An exposed β-strand edge poses two chemical problems for a binder. Its backbone needs hydrogen-bond partners to replace water, and the greasy side chains between it and the neighboring helix need a cover that fits. The target here, an Asp23/Gls24 family envelope stress response protein from Clostridium sp. 'deep sea', offers such a site to a 66-residue minibinder.

Target sequence: MIVQNDLGNIVVSDEVIAQLSGNAAVESYGIVGMCSRSKLKDSIVELLGSDNISRGVEVHSQGDAVDIDLYVIVAYGIRVSEVAHNIMSKVKYIIESIVGIEVNSVNINVEGVRDK

Starting binder: MIYYLRIKKTDKKRPSLSLSLDKNGNLIITLFIGGIEIEYEVEYDDEVYEVFDEVDEIFNEYLKKQ

All structures and outcomes here come from computer prediction, and none has been tested experimentally.

At the start, the binder's second strand pairs with the target's Val106, Ile108 and Val110, while its helix lies against the target's Arg79, Val80, Ser81 and His85. Each candidate mutates the best binder so far, the incumbent, and is compared with it.

With tryptophan in place of Tyr49 and valine in place of Leu63, the opening candidate comes out far behind in the prediction. Tyr49 only grazes the target's Glu82, while Leu63 rests on its Val113. Shortening the leucine may cost that nonpolar contact, but no reliable complex emerges to show it.

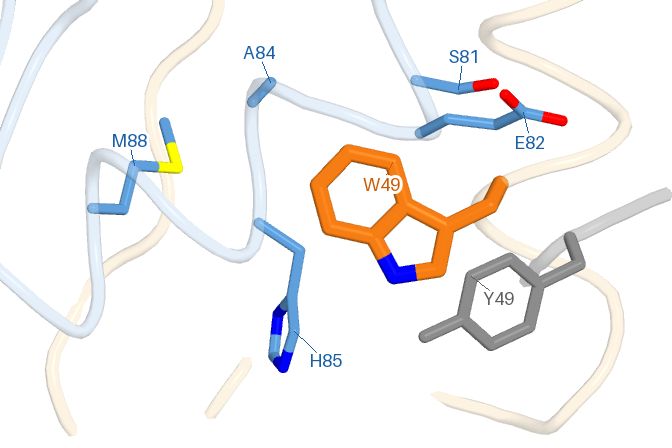
Tryptophan in place of Tyr49 near the target's Glu82 and His85, with the old side chain gray, the new one orange and target residues blue. The close-ups each come from a single predicted structure, whose polar contacts are dashed; the discussion ignores those that don't recur across predictions.

Alanine in place of Leu17, phenylalanine in place of Leu19 and isoleucine in place of Leu27 give a far better predicted binder. Ala17 keeps its backbone bond but gives up the target's Val80. Phe19 takes over that contact while retaining the target's Ser81, Ala84 and Met88, and Ile27 brushes its His85. The small residue plausibly makes room for the ring, though the mutations are not tested separately. All are carried forward.

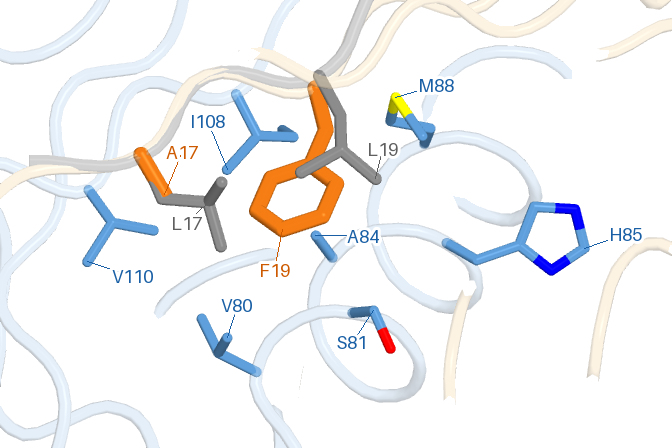
Phenylalanine in place of Leu19 and alanine in place of Leu17, with the target's Val80, Ala84, Met88 and Val110.

Next come lysine in place of Ser16 and tryptophan in place of Phe59, which are predicted to bind better and join the incumbent. Lys16 forms a salt bridge with the target's Glu111, as the binder's Lys12 loses its own. The larger ring of Trp59 adds the target's Val110 to Val80 and Val113. Either charge pairing or fuller burial could contribute.

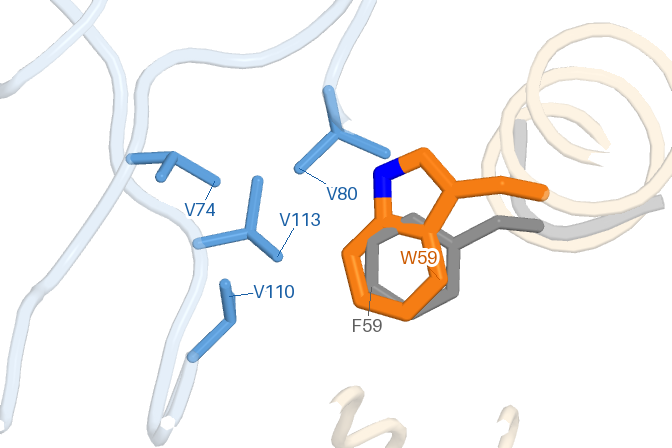
Tryptophan in place of Phe59 among the target's Val74, Val80, Val110 and Val113.

Isoleucine in place of Arg14, valine in place of Lys16 and tyrosine in place of Phe52 make a much poorer predicted binder, with no dependable placement. Both positive partners of the target's Glu111 disappear, and the ring that lay against its Ser81 and His85 gains a hydroxyl. Either change could be costly.

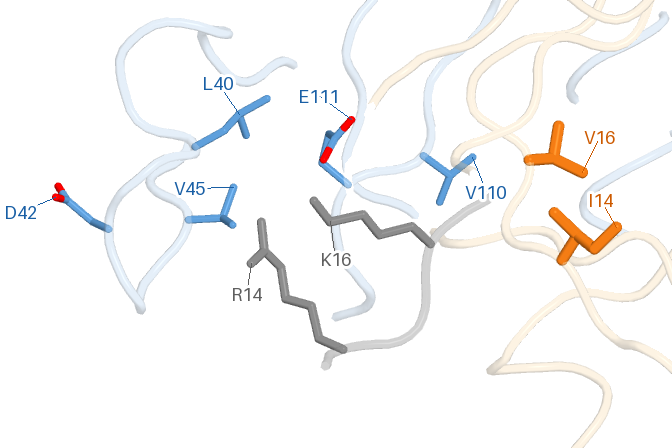
Isoleucine in place of Arg14 and valine in place of Lys16, overlaid on the incumbent's pose near the target's Asp42, Val45 and Glu111.

The prediction hardly moves with methionine in place of Glu54 and glutamate in place of Ile58. Neither helix position keeps in contact with the target, before or after, so the incumbent stays.

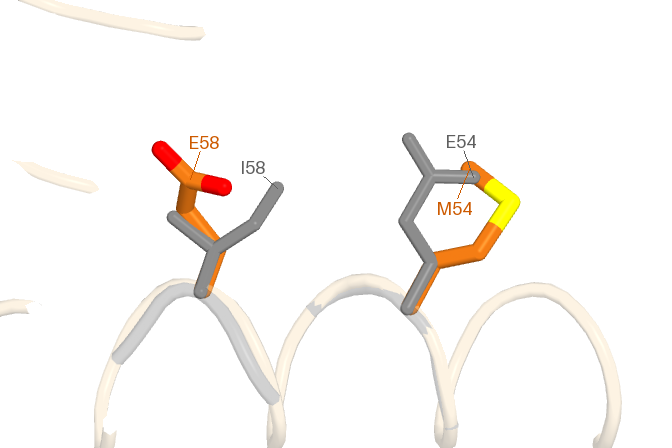
Methionine in place of Glu54 and glutamate in place of Ile58, with no target residue close enough to draw.

A candidate with tyrosine in place of Phe19, leucine in place of Asp56 and histidine in place of Asn60 is predicted to bind far worse, and its position is uncertain. Asp56 had hydrogen-bonded to the backbone of the target's Val80 and Ser81 and to the serine's hydroxyl, which a leucine side chain cannot do. That is a plausible cause, but Asn60's bond to the target's Ile78 backbone and Phe19's nonpolar seat are also at stake.

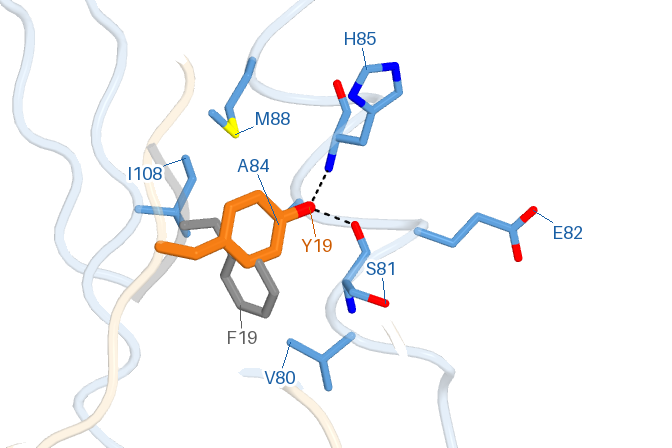
Tyrosine in place of Phe19 beside the target's Val80, Ser81, Ala84 and Met88.

Glutamate in place of Lys12, tyrosine in place of Phe32 and leucine in place of Ile33 come out ahead in the prediction and are kept. None of these positions, old or new, steadily touches the target, so contacts do not explain the gain.

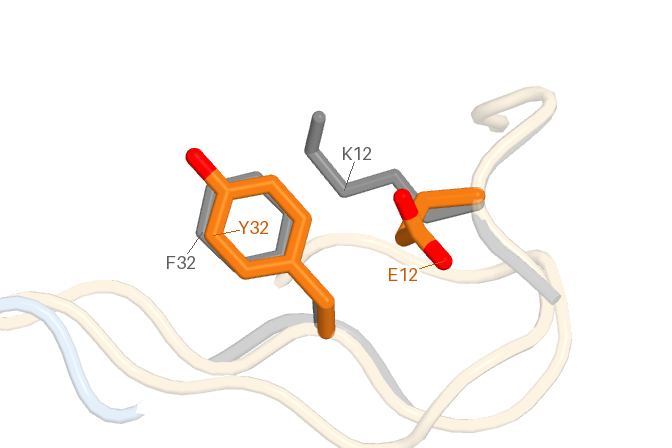
Glutamate in place of Lys12 and tyrosine in place of Phe32, with no target residue in drawing range.

With glycine in place of Met1 and lysine in place of Tyr4, the design is a better predicted binder and becomes the incumbent. Both sit on the binder's first strand, off the interface. An effect on its own fold is possible, but the contacts offer no reason.

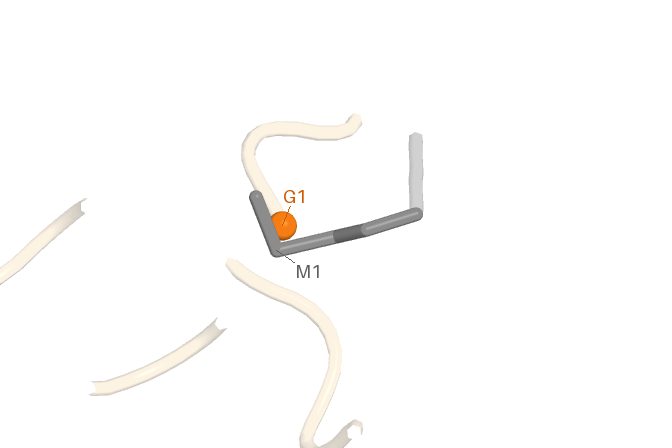
Glycine in place of Met1, with no target residue nearby to draw.

Glutamate in place of Ser18 and tyrosine in place of Phe19 finish level with the incumbent in the prediction and are not kept. Position 18 still only skims the target's strand. Tyr19 gains hydrogen bonds to the target's Ser81 but loses side-chain contact with its Ile108 and Val110, apparently an even trade. This suggests tyrosine alone did not sink the earlier candidate that carried it.

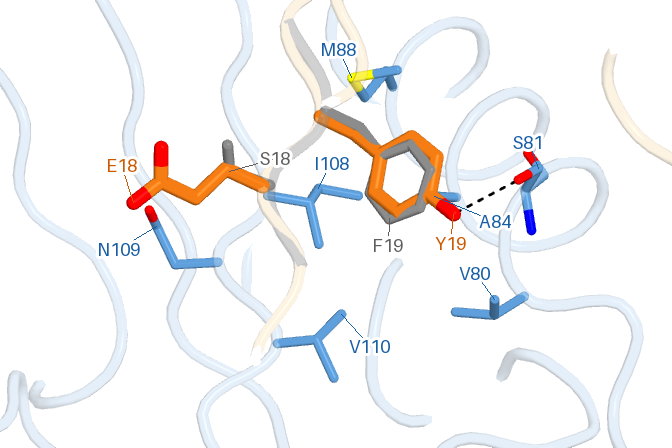
Tyrosine in place of Phe19 and glutamate in place of Ser18, with the target's Ser81, Ile108, Asn109 and Val110.

Putting valine in place of Leu21 and glutamate in place of Leu63 leaves the design far behind in the prediction. Val21 still reaches the target's Met88 but loses the backbone bond to its Val106. Glu63 keeps the target's Tyr76 and bonds to its Gly77 backbone, yet leaves Val113. Frayed strand pairing and lost nonpolar cover are both plausible costs.

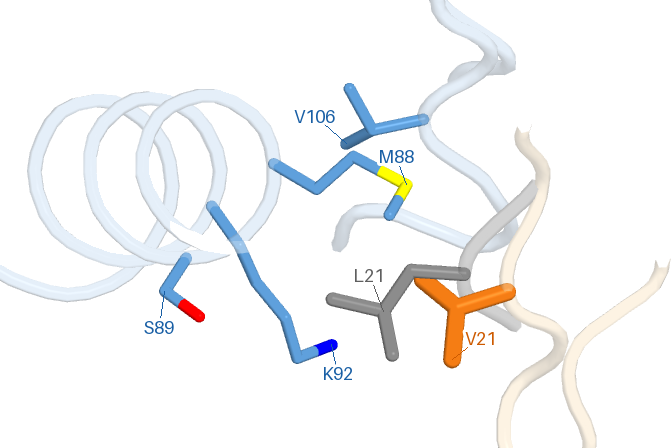
Valine in place of Leu21 near the target's Met88, Lys92 and Val106.

Isoleucine in place of Phe19, methionine in place of Ser20 and leucine in place of Val55 are predicted to bind much worse. Ile19 retains side-chain contact only with the target's Ala84 and Met88, probably underfilling the space. Met20 lies against the target's Ser105 and Asn107 but lacks serine's hydrogen bond to the latter, and Leu55 nearly loses its Ser81.

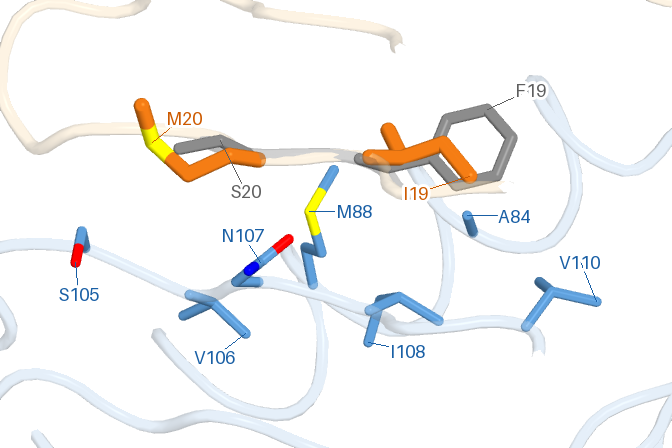
Isoleucine in place of Phe19 and methionine in place of Ser20, with the target's Ala84, Met88, Ser105 and Asn107.

Phenylalanine in place of Arg14 and methionine in place of Leu21 make no real predicted difference, and the incumbent holds. Phe14 trades a bond to the target's Glu111 backbone for contact with its Asp42, so arginine seems dispensable while Lys16 remains. Met21, long and nonpolar like leucine, preserves the contacts with the target's Met88 and Val106 and also reaches Lys92.

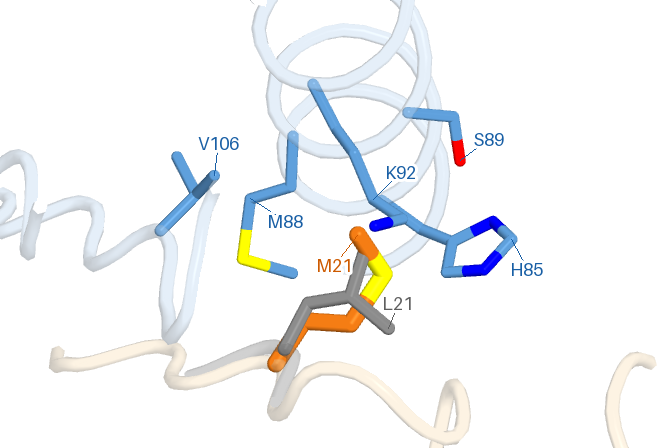
Methionine in place of Leu21 beside the target's Met88, Lys92 and Val106.

For glutamate in place of Asp22 and tryptophan in place of Tyr49, the prediction is roughly a tie, so neither is adopted. Glu22 stays at the fringe of the target's Asn104, and Trp49 gains contact with its Glu82. Tolerance of tryptophan here casts suspicion on Val63 in the opening candidate, although the surrounding binder has since changed.

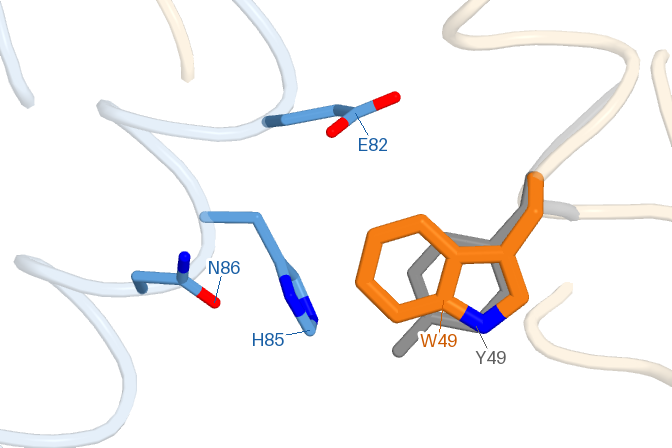
Tryptophan in place of Tyr49 near the target's Glu82, His85 and Asn86.

The candidate with leucine in place of Phe19, glutamate in place of Lys23 and valine in place of Leu63 is a far poorer predicted binder. Leu19 no longer covers the target's Val80, Ile108 or Val110, and Val63 falls short of its Val113. Glu23 lets go of the target's Asn104, perhaps repelled by nearby Glu102. The binder's Ser20 and Leu21 also lose their hydrogen bonds, as though the strand were peeling away.

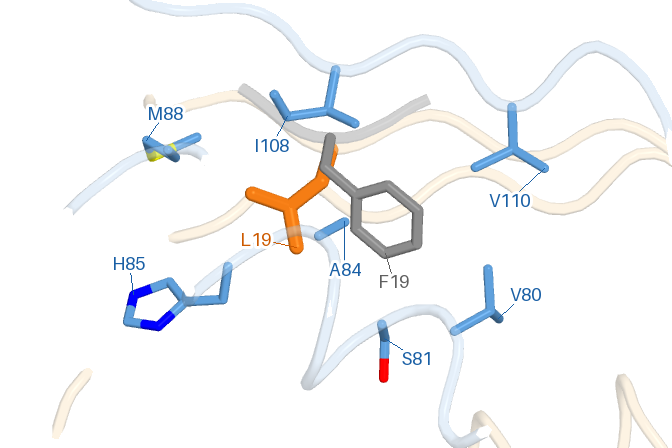
Leucine in place of Phe19 among the target's Val80, Ala84, His85, Met88 and Ile108.

Asparagine in place of Ser18 and aspartate in place of Tyr49 are predicted to bind about as well as the incumbent, which stays. Asn18 adds a hydrogen bond to the target's Asn109, possibly worth little where water can do the same job. Position 49 has no lasting contact either way.

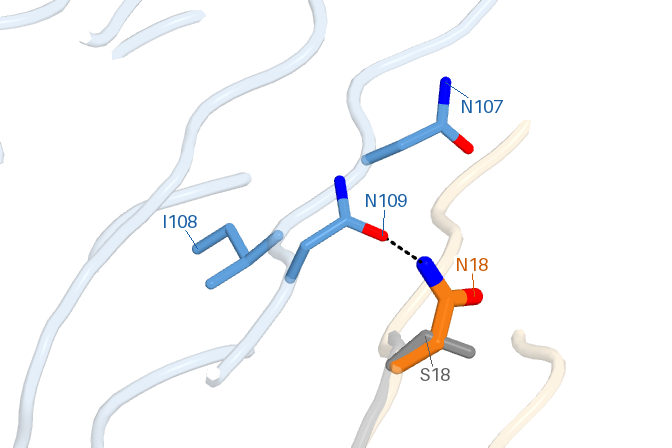
Asparagine in place of Ser18 opposite the target's Asn107, Ile108 and Asn109.

Leucine in place of Ala17, aspartate in place of Leu21 and aspartate in place of Trp59 come out far behind, with no credible predicted complex. The aspartates put charge where nonpolar side chains covered the target's Met88, Val80, Val110 and Val113, and burying unpaired charge is generally expensive. Leu17 may also crowd the binder's Phe19.

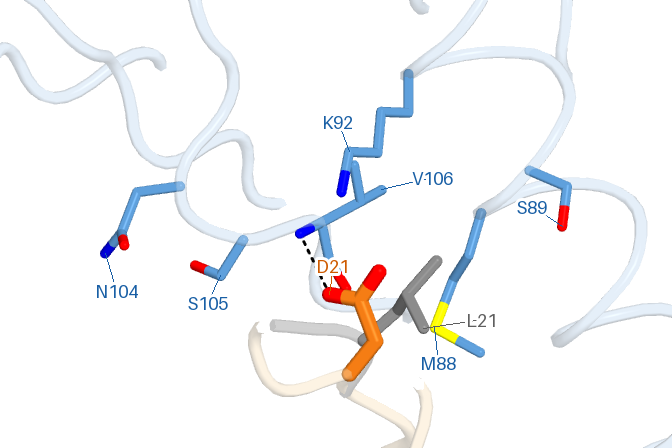
Aspartate in place of Leu21 near the target's Met88, Lys92 and Val106.

With tyrosine in place of Phe19, leucine in place of Phe52 and leucine in place of Val55, the binder is predicted to bind worse. Tyr19 keeps the phenylalanine's contacts and adds bonds to the target's Ser81, so the helix mutations look likelier causes. Leu52 still meets the target's Ser81 and His85 but loses its backbone bond to the serine, which Leu55 only grazes.

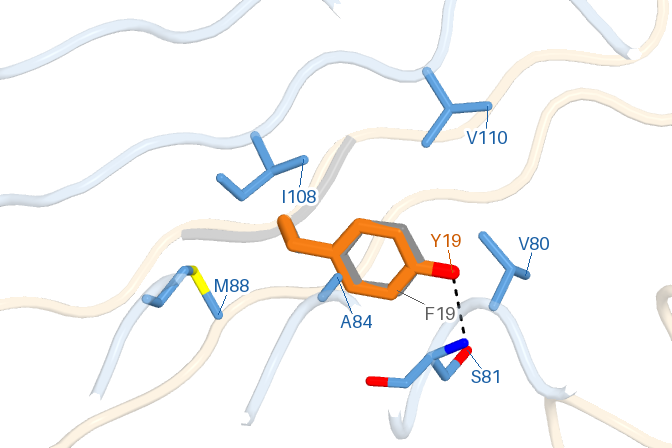
Tyrosine in place of Phe19 with the target's Val80, Ser81, Met88, Ile108 and Val110.

Proline in place of Ala17 and alanine in place of Leu21 yield a much poorer predicted binder. Both keep their listed partners, the target's Val110 for Pro17 and its Met88 and Val106 for Ala21, but the binder's Phe19 and Trp59 slip off Val110. Proline may distort the strand, and alanine probably covers the methionine too thinly.

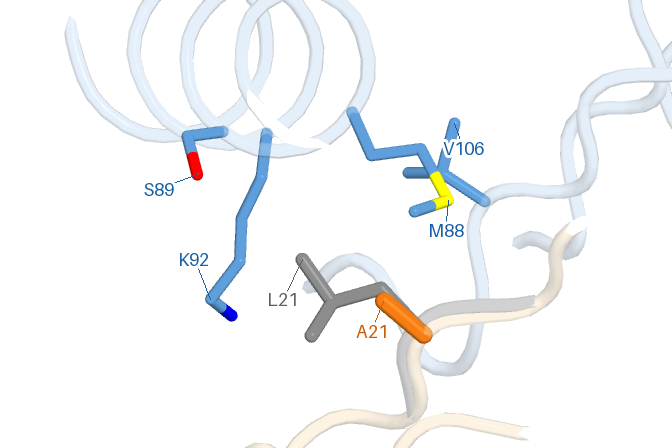
Alanine in place of Leu21 near the target's Met88, Ser89, Lys92 and Val106.

The best design overall is therefore the incumbent that acquired Gly1 and Lys4, also carrying Glu12, Lys16, Ala17, Phe19, Ile27, Tyr32, Leu33 and Trp59. It is predicted to bind far better than the start, with a confidently modelled interface.

Final binder: GIYKLRIKKTDEKRPKASFSLDKNGNIIITLYLGGIEIEYEVEYDDEVYEVFDEVDEIWNEYLKKQ

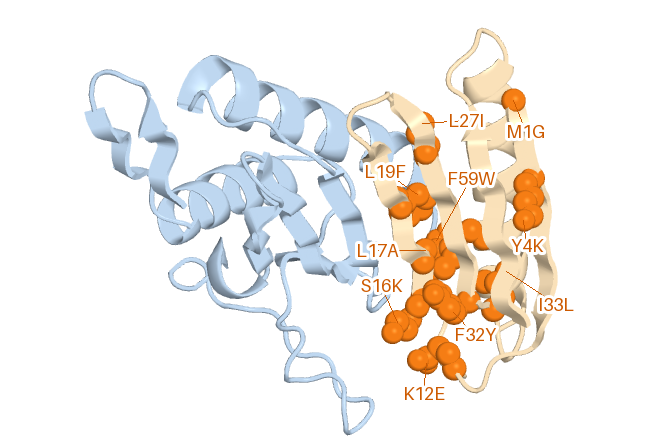
The final complex, with the target pale blue, the binder pale orange and side chains that differ from the start as orange spheres.

Since the mutations come in groups, preferences at single positions are inferences. The predictions favor a binder strand that pairs with the target's backbone from Asn104 to Val110. Along it, they favor lysine at binder position 16 for the target's Glu111, a small residue at 17, an aromatic ring at 19 spanning the target's Val80, Ala84, Met88 and Ile108, and leucine or methionine at 21 over Met88.

On the binder's helix, they favor Trp59 and Leu63 over the target's exposed valines, Phe52 and Val55 against its Ser81, and polar Asp56 and Asn60 to satisfy its backbone from Ile78 to Ser81. Binder positions 18, 49, 54 and 58 appear forgiving. The predictions weigh against shrinking or charging the nonpolar anchors at 19, 21, 59 and 63, putting proline in the pairing strand, and leaving the target's Glu111 without a positive partner.